# A nanobody against a plant calpain domain protein

## The starting design and how it sat

The starting design was a 125-residue nanobody (VHH) set against a loop-rich face of a peptidase C2 calpain domain-containing protein from lamiids. All structures and effects described here were predicted by a structural model and, though plausible, have not been checked by experiment.

Target sequence: MRYSIHSQWRGYSAGGCQDYDSWHQNPQFRLRAMGPDASLPIHVFITLTQGVSFSRTTAGFKNFQSSHDSQMFYIGMRILKTRGRRAAYNIYLHESVGGTDYVNSREISCEMVLDPDPKGYTIVPTTIHPGEEAPFVLSVFTKASVALEAL

Starting nanobody: DVQLVESGGGLVQPGGSLRLSCAASGRDFSLTRFGWFRQAPGKAREFVVAIRGDITINDAVSLEGRFTISRDNAKNTVYLQINSLRPEDTAVYYCASIPMHSWDTSFKPENMDYWGQGTLVTVSS

Predicted complex (target, then binder):
Amino acid sequence: MRYSIHSQWRGYSAGGCQDYDSWHQNPQFRLRAMGPDASLPIHVFITLTQGVSFSRTTAGFKNFQSSHDSQMFYIGMRILKTRGRRAAYNIYLHESVGGTDYVNSREISCEMVLDPDPKGYTIVPTTIHPGEEAPFVLSVFTKASVALEAL
Amino acid sequence: DVQLVESGGGLVQPGGSLRLSCAASGRDFSLTRFGWFRQAPGKAREFVVAIRGDITINDAVSLEGRFTISRDNAKNTVYLQINSLRPEDTAVYYCASIPMHSWDTSFKPENMDYWGQGTLVTVSS
């Protein structure tokens, strides 16, 4: 089964990576097993796909030579065992159960087995630098019944 | 590929100040974490201070408030301001870097990708 959520890095939510204090402002999502699967380990395949970066038009002016608007950002994601809560200001390495390094690619993926956690896991997709703005799709592929929801 | 060149070392009186520079060349300055290390004669290389994104990482040496790291992205340069210099600050100072695309943010000598050649700071009476 495929579970998808559409979101974006924009304004304050374009928080960048963990090298910036603004990291915790990125969109975050809870992944939680439902029904009989809630007490079992689940096998998940997670993808993050970035769309075309938002045009940065100065007030009333359009930049028609902006080939940079089509450039891909470095993107990454981290899966945290935070009992389904938003990740706080500081991430500790022991809270990470998986994820990716940052890659300059349209789409990235990771695969893992998640131990049962009734409150679920937190997924944090980001770019590297604050202010990098684009739409994105987060997708989870699994045989399990899950809820994927914005935090 | 990052190339690092330190400068600004020299002979200084106790209580004086120095500003060390680390000119970084290669692609990706904005995708790079930087740190300063030092090695006194006969001692192991030790971490001093680092910068990753907008976060400063301090050690016991830098927590005295005498060492300040900064970066100038327009000039592809990292700085180390050393104030209130003491004879025990005499060392070769090294700039080092690792890429930001790694999740691991630790600054240990064995984890650094690139090193500069070093610049000597001598504090004498």

Residues are numbered sequentially along each chain, without an antibody numbering scheme.

In CDR1, the backbone of Ser30 hydrogen-bonded to target His129, Leu31 lay against target Tyr74, Ile128 and His129, and Arg33 formed a salt bridge with target Asp19. In CDR2, Arg52 paired with the same aspartate and bonded to the backbone of target Gln18, while Asp54 and Ile55 ran alongside the target's Asp19–Asp21 loop. In CDR3, Met100 rested on target Asp19 and Tyr20, His101 met target Tyr102, and Trp103 reached target Gln18, Arg78 and Ile91.

## The Asp19 loop and the Arg78 patch

The first mutant, G53T in CDR2, lowered predicted affinity sharply. Gly53 had only grazed target Asp19 and Tyr20, and with threonine there the nanobody could not be placed reliably. The turn may need glycine's small size or its freedom to adopt unusual backbone angles.

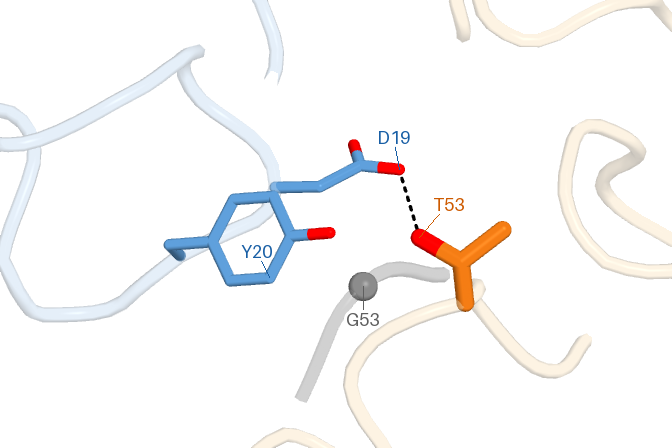
G53T beside target Asp19 and Tyr20, with the old side chain in gray, the new one in orange and target residues in blue. In every panel, a dashed line is a polar contact in that particular model; only those that persist from model to model count as bonds in the text.

With R33L+I55L, in CDR1 and CDR2, predicted affinity also fell steeply. No trustworthy pose emerged. Leucine cannot reproduce the salt bridge from Arg33 to target Asp19, and it branches differently from Ile55, which had leaned on target Asp19 and Tyr20. This mutant did not separate the two effects.

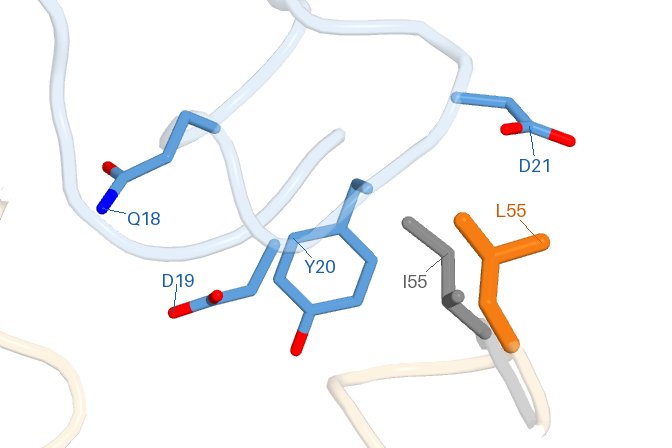
I55L near target Gln18, Asp19, Tyr20 and Asp21.

W103F in CDR3 left predicted affinity about level, so the starting design remained the incumbent. Phenylalanine kept the position's backbone hydrogen bonds to target Gln18 and Asp101 and still lay against Arg78, but exchanged packing on target Gln18 and Ile91 for Leu93 and Ser96. Binder Ile55 also gained contact with target Asp21, and binder Thr105 with target Gln18. A smaller aromatic ring apparently sufficed.

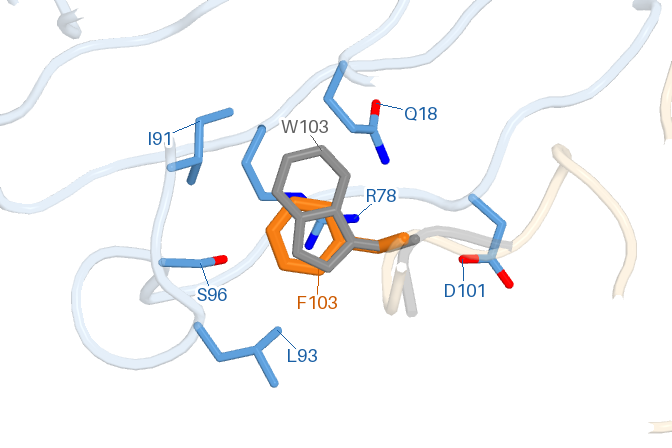
W103F among target Gln18, Arg78, Ile91, Leu93, Ser96 and Asp101.

Predicted affinity rose with D54N+S106T, in CDR2 and CDR3, and this mutant became the incumbent. Asn54 preserved the aspartate's contacts: a backbone-to-backbone hydrogen bond with target Asp19, packing against Tyr20 and a hydrogen bond to the backbone of Asp21. It also removed a negative charge that had sat close to that of target Asp21. Neither serine nor threonine at binder position 106 touched the target steadily, so relief of repulsion is the likelier explanation, although neither substitution was tested alone.

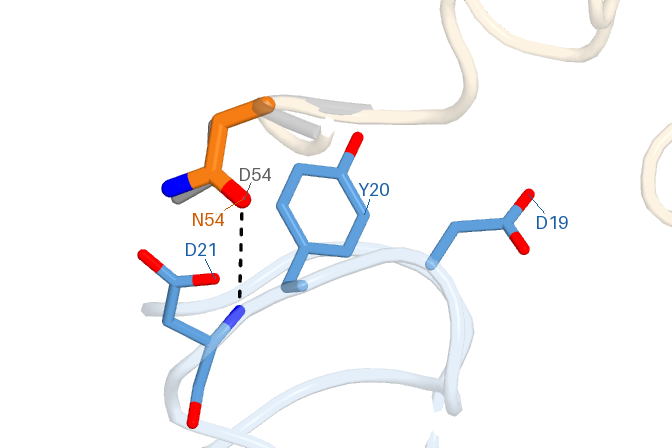
D54N alongside target Asp19, Tyr20 and Asp21.

The CDR1 pair L31H+R33V brought a large fall in predicted affinity. The model found no convincing placement for it. Histidine put a more polar group where Leu31 had met target Tyr74, Ile128 and His129, and valine removed the charge that had paired with target Asp19. Either could have contributed.

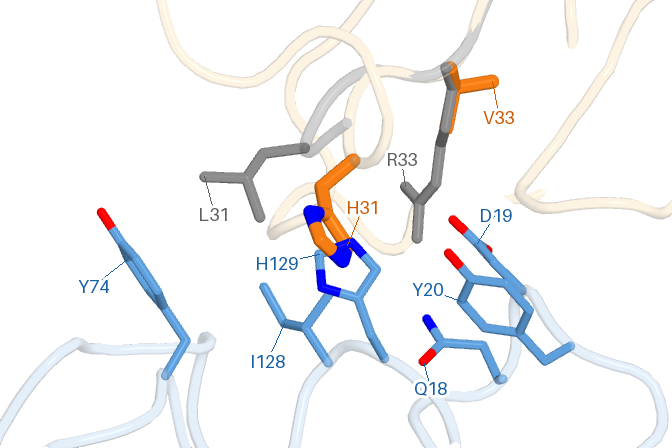
L31H+R33V laid onto the earlier design's pose, near target Asp19, Tyr74, Ile128 and His129.

I55V in CDR2 reduced predicted affinity. Isoleucine had packed against target Asp19 and Tyr20, whereas valine, one carbon smaller, only brushed Asp19 and Asp21. The neighbouring binder Asn54 lost its backbone bond with target Asp19 and its contact with Tyr20, although binder Met100 gained contact with target His129. The extra reach of isoleucine probably helped to seat this stretch of CDR2.

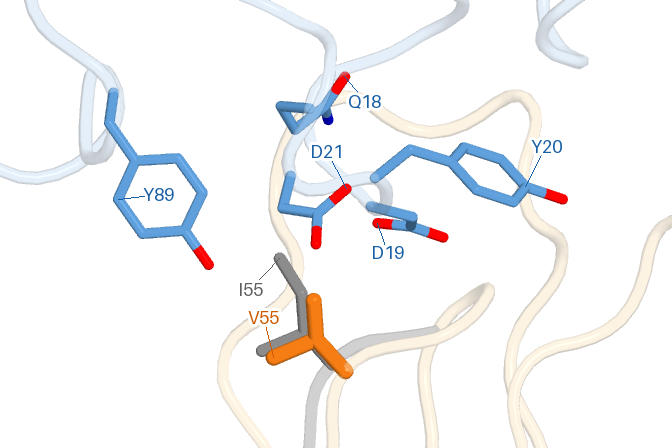
I55V with target Gln18 through Asp21 and Tyr89.

T105S in CDR3 made no appreciable difference to predicted affinity and was not kept. Threonine had lightly touched target Gln18 and Asp19, and serine skimmed only Asp19. Binder Arg52 lost its hydrogen bond to the target's Gln18 backbone at no evident cost.

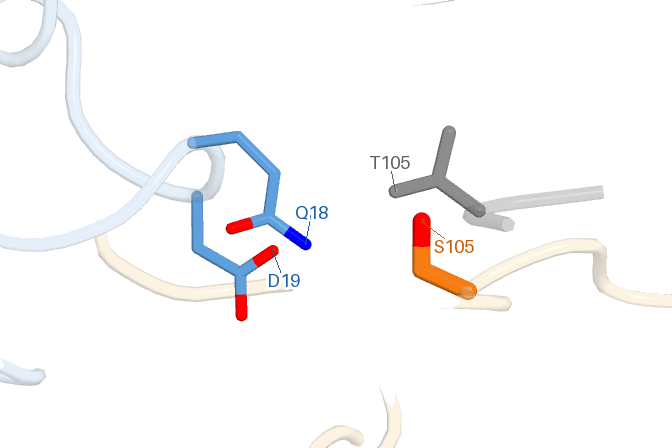
T105S next to target Gln18 and Asp19.

Predicted affinity dropped far below the incumbent's with G53L+I55A in CDR2. Leu53 made more contact than glycine had, packing against target Asp19 and Tyr20 and bonding to Asp19 through its backbone, but Ala55 no longer held any steady contact. Hydrogen bonds also disappeared between binder Ser30 and target His129, binder Arg52 and target Gln18, and binder Asn54 and target Asp19. The new packing seems to have come at the expense of the surrounding fit.

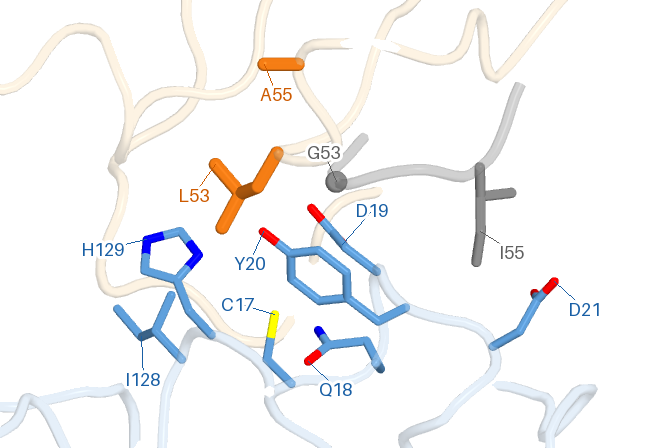
G53L+I55A with target Cys17 through Asp21, Ile128 and His129.

## CDR3 across Arg78 and Tyr102

W103E+D104F in CDR3 cut predicted affinity heavily. In the incumbent, Trp103 had made a backbone hydrogen bond to target Gln18 and packed against Gln18, Trp23, Arg78, Ile91, Leu93 and Ser96. Glutamate scarcely reached target Arg78 and Leu93, forming no salt bridge despite the nearby positive charge. Binder Phe104, like the aspartate before it, found no steady partner. The backbone bonds from binder Ser30 to target His129 and from binder His101 to target Tyr102 were lost too. The patch appears to suit a broad ring better than a complementary charge.

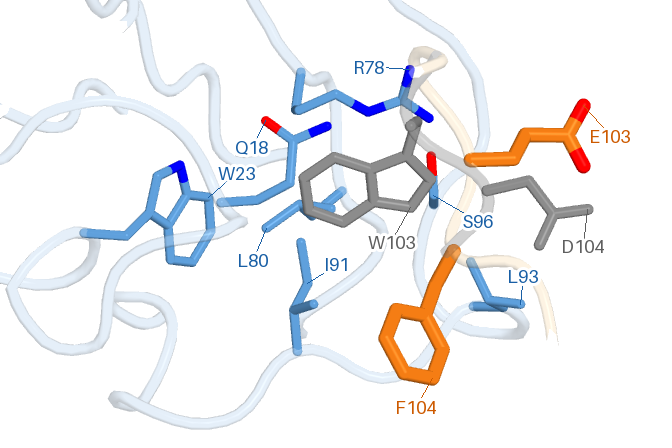
W103E+D104F facing target Gln18, Trp23, Arg78, Ile91, Leu93 and Ser96.

A steep fall in predicted affinity followed L31G+W103H, in CDR1 and CDR3. The pose was too uncertain for new contacts to be read. Glycine removed the side chain that had covered target Tyr74, Ile128 and His129, while histidine offered the Arg78 patch a smaller, more polar ring. Packing may have weakened at both sites.

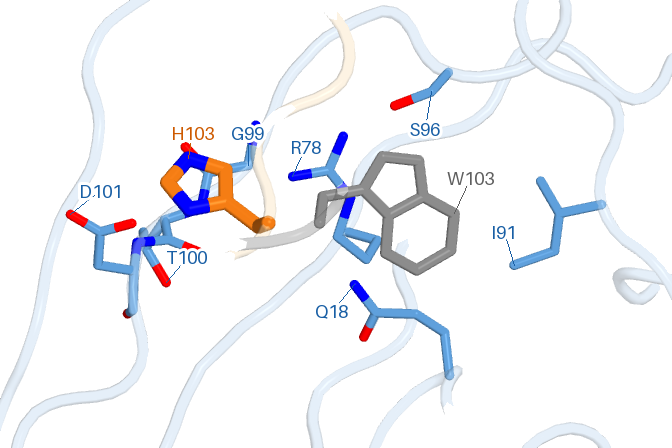
W103H near target Gln18, Arg78, Ile91, Ser96 and Asp101.

For N54K+H101L, in CDR2 and CDR3, predicted affinity fell. Lys54 gave up the asparagine's hydrogen bonds and its packing on target Tyr20, keeping only a glancing contact with Asp19, so a positive charge did not guarantee a fit to this acidic loop. Leu101 retained the backbone bond with target Tyr102 and added packing against Tyr74, Tyr102 and Ile128. The losses at position 54 plausibly outweighed any benefit at 101.

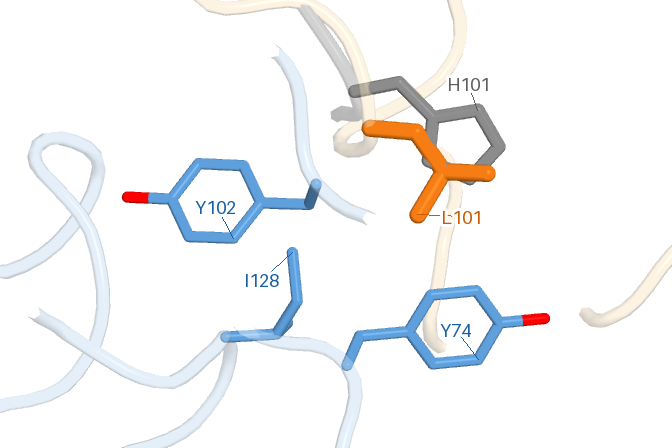
H101L beside target Tyr74, Tyr102 and Ile128.

H101I alone raised predicted affinity and was carried forward. In the incumbent, the only steady contact of His101 had been its backbone-to-backbone bond with target Tyr102. Isoleucine kept this and packed against target Tyr74 and Tyr102, whose aromatic rings probably favored a nonpolar neighbour.

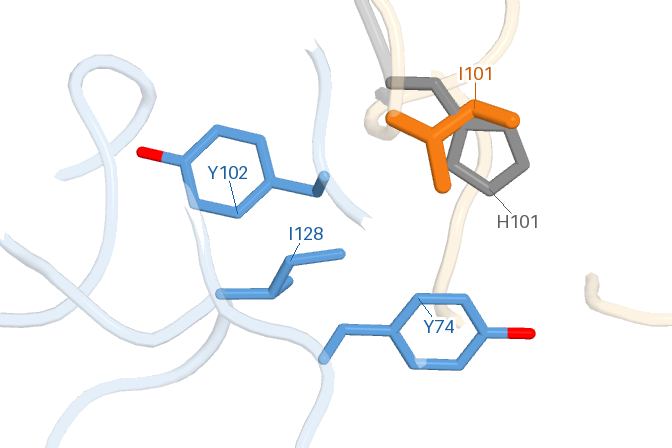
H101I beside target Tyr74, Tyr102 and Ile128.

Adding I98M+S102R in CDR3 lifted predicted affinity again, giving a new incumbent. Position 98 had no steady target contact before or after, and Arg102, like serine, only skirted target Gln18 and Asp101. The contacts did not explain the rise, and neither substitution could be credited separately.

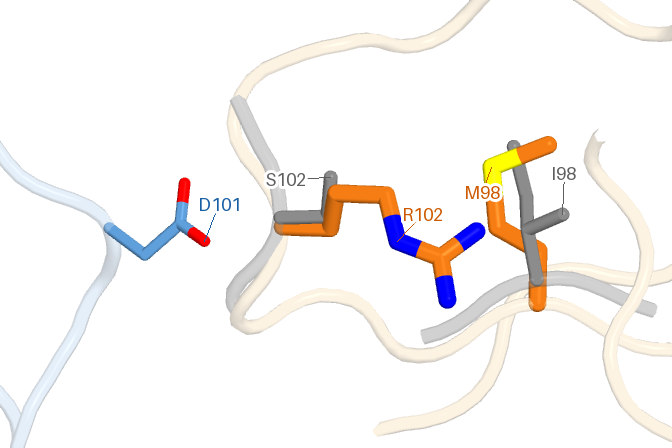
I98M+S102R with target Asp101.

## The His129 patch, the Leu93 edge and the Asp19 loop

Predicted affinity held roughly steady with L31F+D104L, in CDR1 and CDR3, and the incumbent stayed. Phe31 covered target Tyr74, Ile128 and His129, as leucine had. Leu104 settled against target Leu93, which aspartate had hardly reached, while binder Thr105 lost its packing on target Gln18. The added hydrophobic surface brought no net gain.

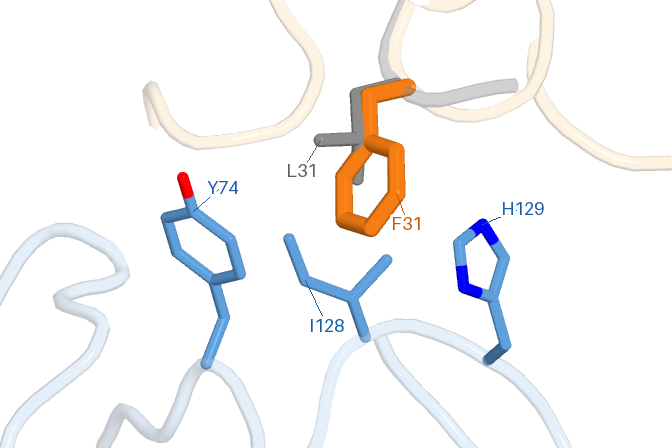
L31F against target Tyr74, Ile128 and His129.

R33L by itself, in CDR1, sent predicted affinity sharply down. As with both earlier mutants that replaced Arg33, no dependable pose was found. Here the substitution was isolated, which suggests that the salt bridge to target Asp19 anchored the nanobody and that binder Arg52 could not do that job alone.

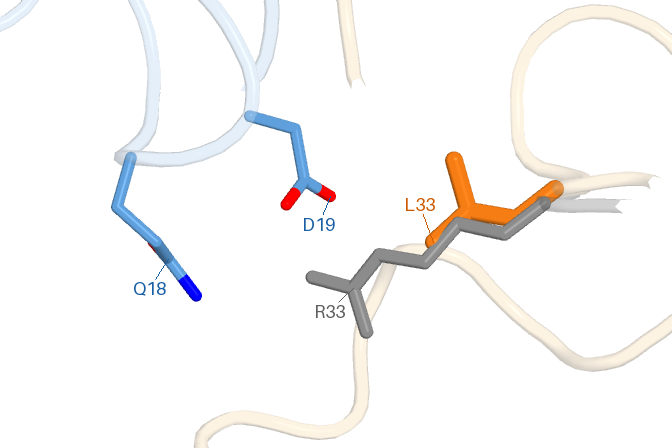
R33L near target Gln18 and Asp19.

The CDR3 pair M100H+D104W produced a large drop in predicted affinity. Methionine had packed against target Asp19 and Tyr20, whereas histidine made only faint contact with those residues, Tyr102 and Ile128. Trp104 gained packing on target Leu93, but binder Leu31 lost contact with target His129, and binder Thr105 with target Gln18. A flexible nonpolar chain may fit position 100 better than a polar ring, though the bulk of Trp104 could also have interfered.

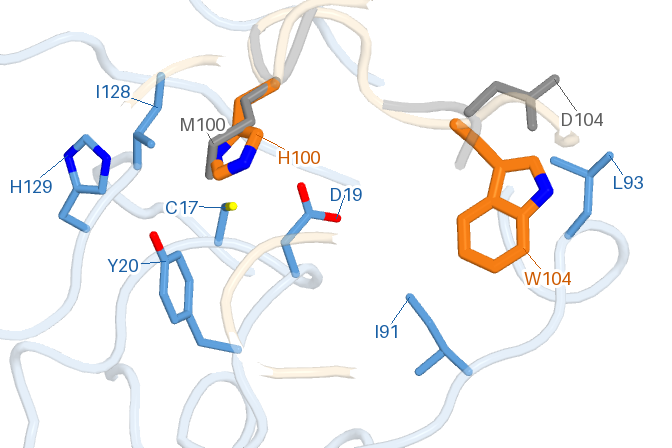
M100H+D104W with target Asp19, Tyr20, Leu93, Ile128 and His129.

With G53S in CDR2, predicted affinity fell a long way. Serine packed against target Tyr20, which glycine had merely grazed, but binder Arg52 lost its bond to the target's Gln18 backbone, and binder Asn54 lost its bonds to the backbone at target Asp19 and Asp21. Even a small side chain seemed to disturb the alignment of the two loops, consistent with the threonine and leucine mutants.

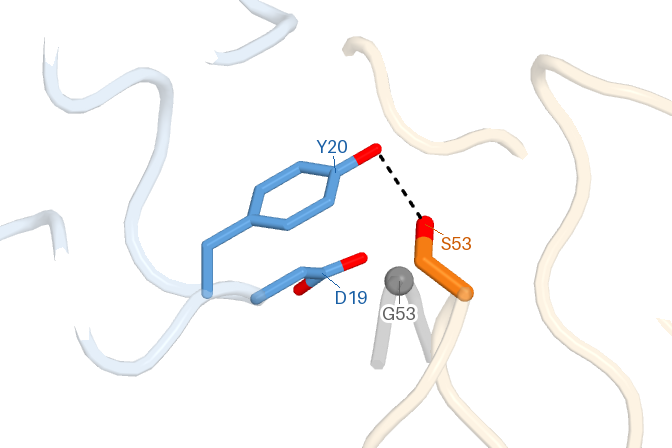
G53S beside target Asp19 and Tyr20.

## The whole interface

The best design carried D54N+I98M+H101I+S102R+S106T. Its predicted affinity was far above that of the starting design, and its interface was modelled with confidence. In it, binder Asn54 made a further hydrogen bond to target Asp21.

Final nanobody: DVQLVESGGGLVQPGGSLRLSCAASGRDFSLTRFGWFRQAPGKAREFVVAIRGNITINDAVSLEGRFTISRDNAKNTVYLQINSLRPEDTAVYYCASMPMIRWDTTFKPENMDYWGQGTLVTVSS

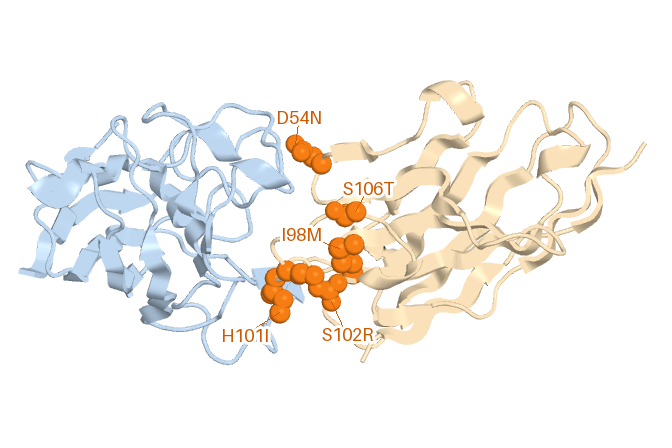
The final complex, with the target in pale blue, the binder in pale orange and side chains that differ from the start as orange spheres.

At the target's acidic Asp19–Asp21 loop, the predictions favored binder Arg33 paired with Asp19, alongside Arg52, which was never varied. They also favored a closely fitted CDR2, with glycine at 53, a neutral hydrogen-bonding asparagine at 54 and the full reach of isoleucine at 55.

Around that loop they favored nonpolar packing: leucine or phenylalanine at binder position 31 against target Tyr74, Ile128 and His129, methionine at 100 over target Tyr20, isoleucine at 101 against target Tyr74 and Tyr102, and tryptophan or phenylalanine at 103 on target Arg78. Binder Met98, Arg102 and Thr106 arrived in favorable pairs but had no clear contact role.

The predictions argued against removing Arg33, adding a side chain at 53 or shortening Ile55. Less directly, through paired substitutions, they disfavored a charge at 54 and polar replacements at 31, 100 or 103. Extra packing did not raise predicted affinity when it came with the loss of CDR2's hydrogen bonds to the target's backbone.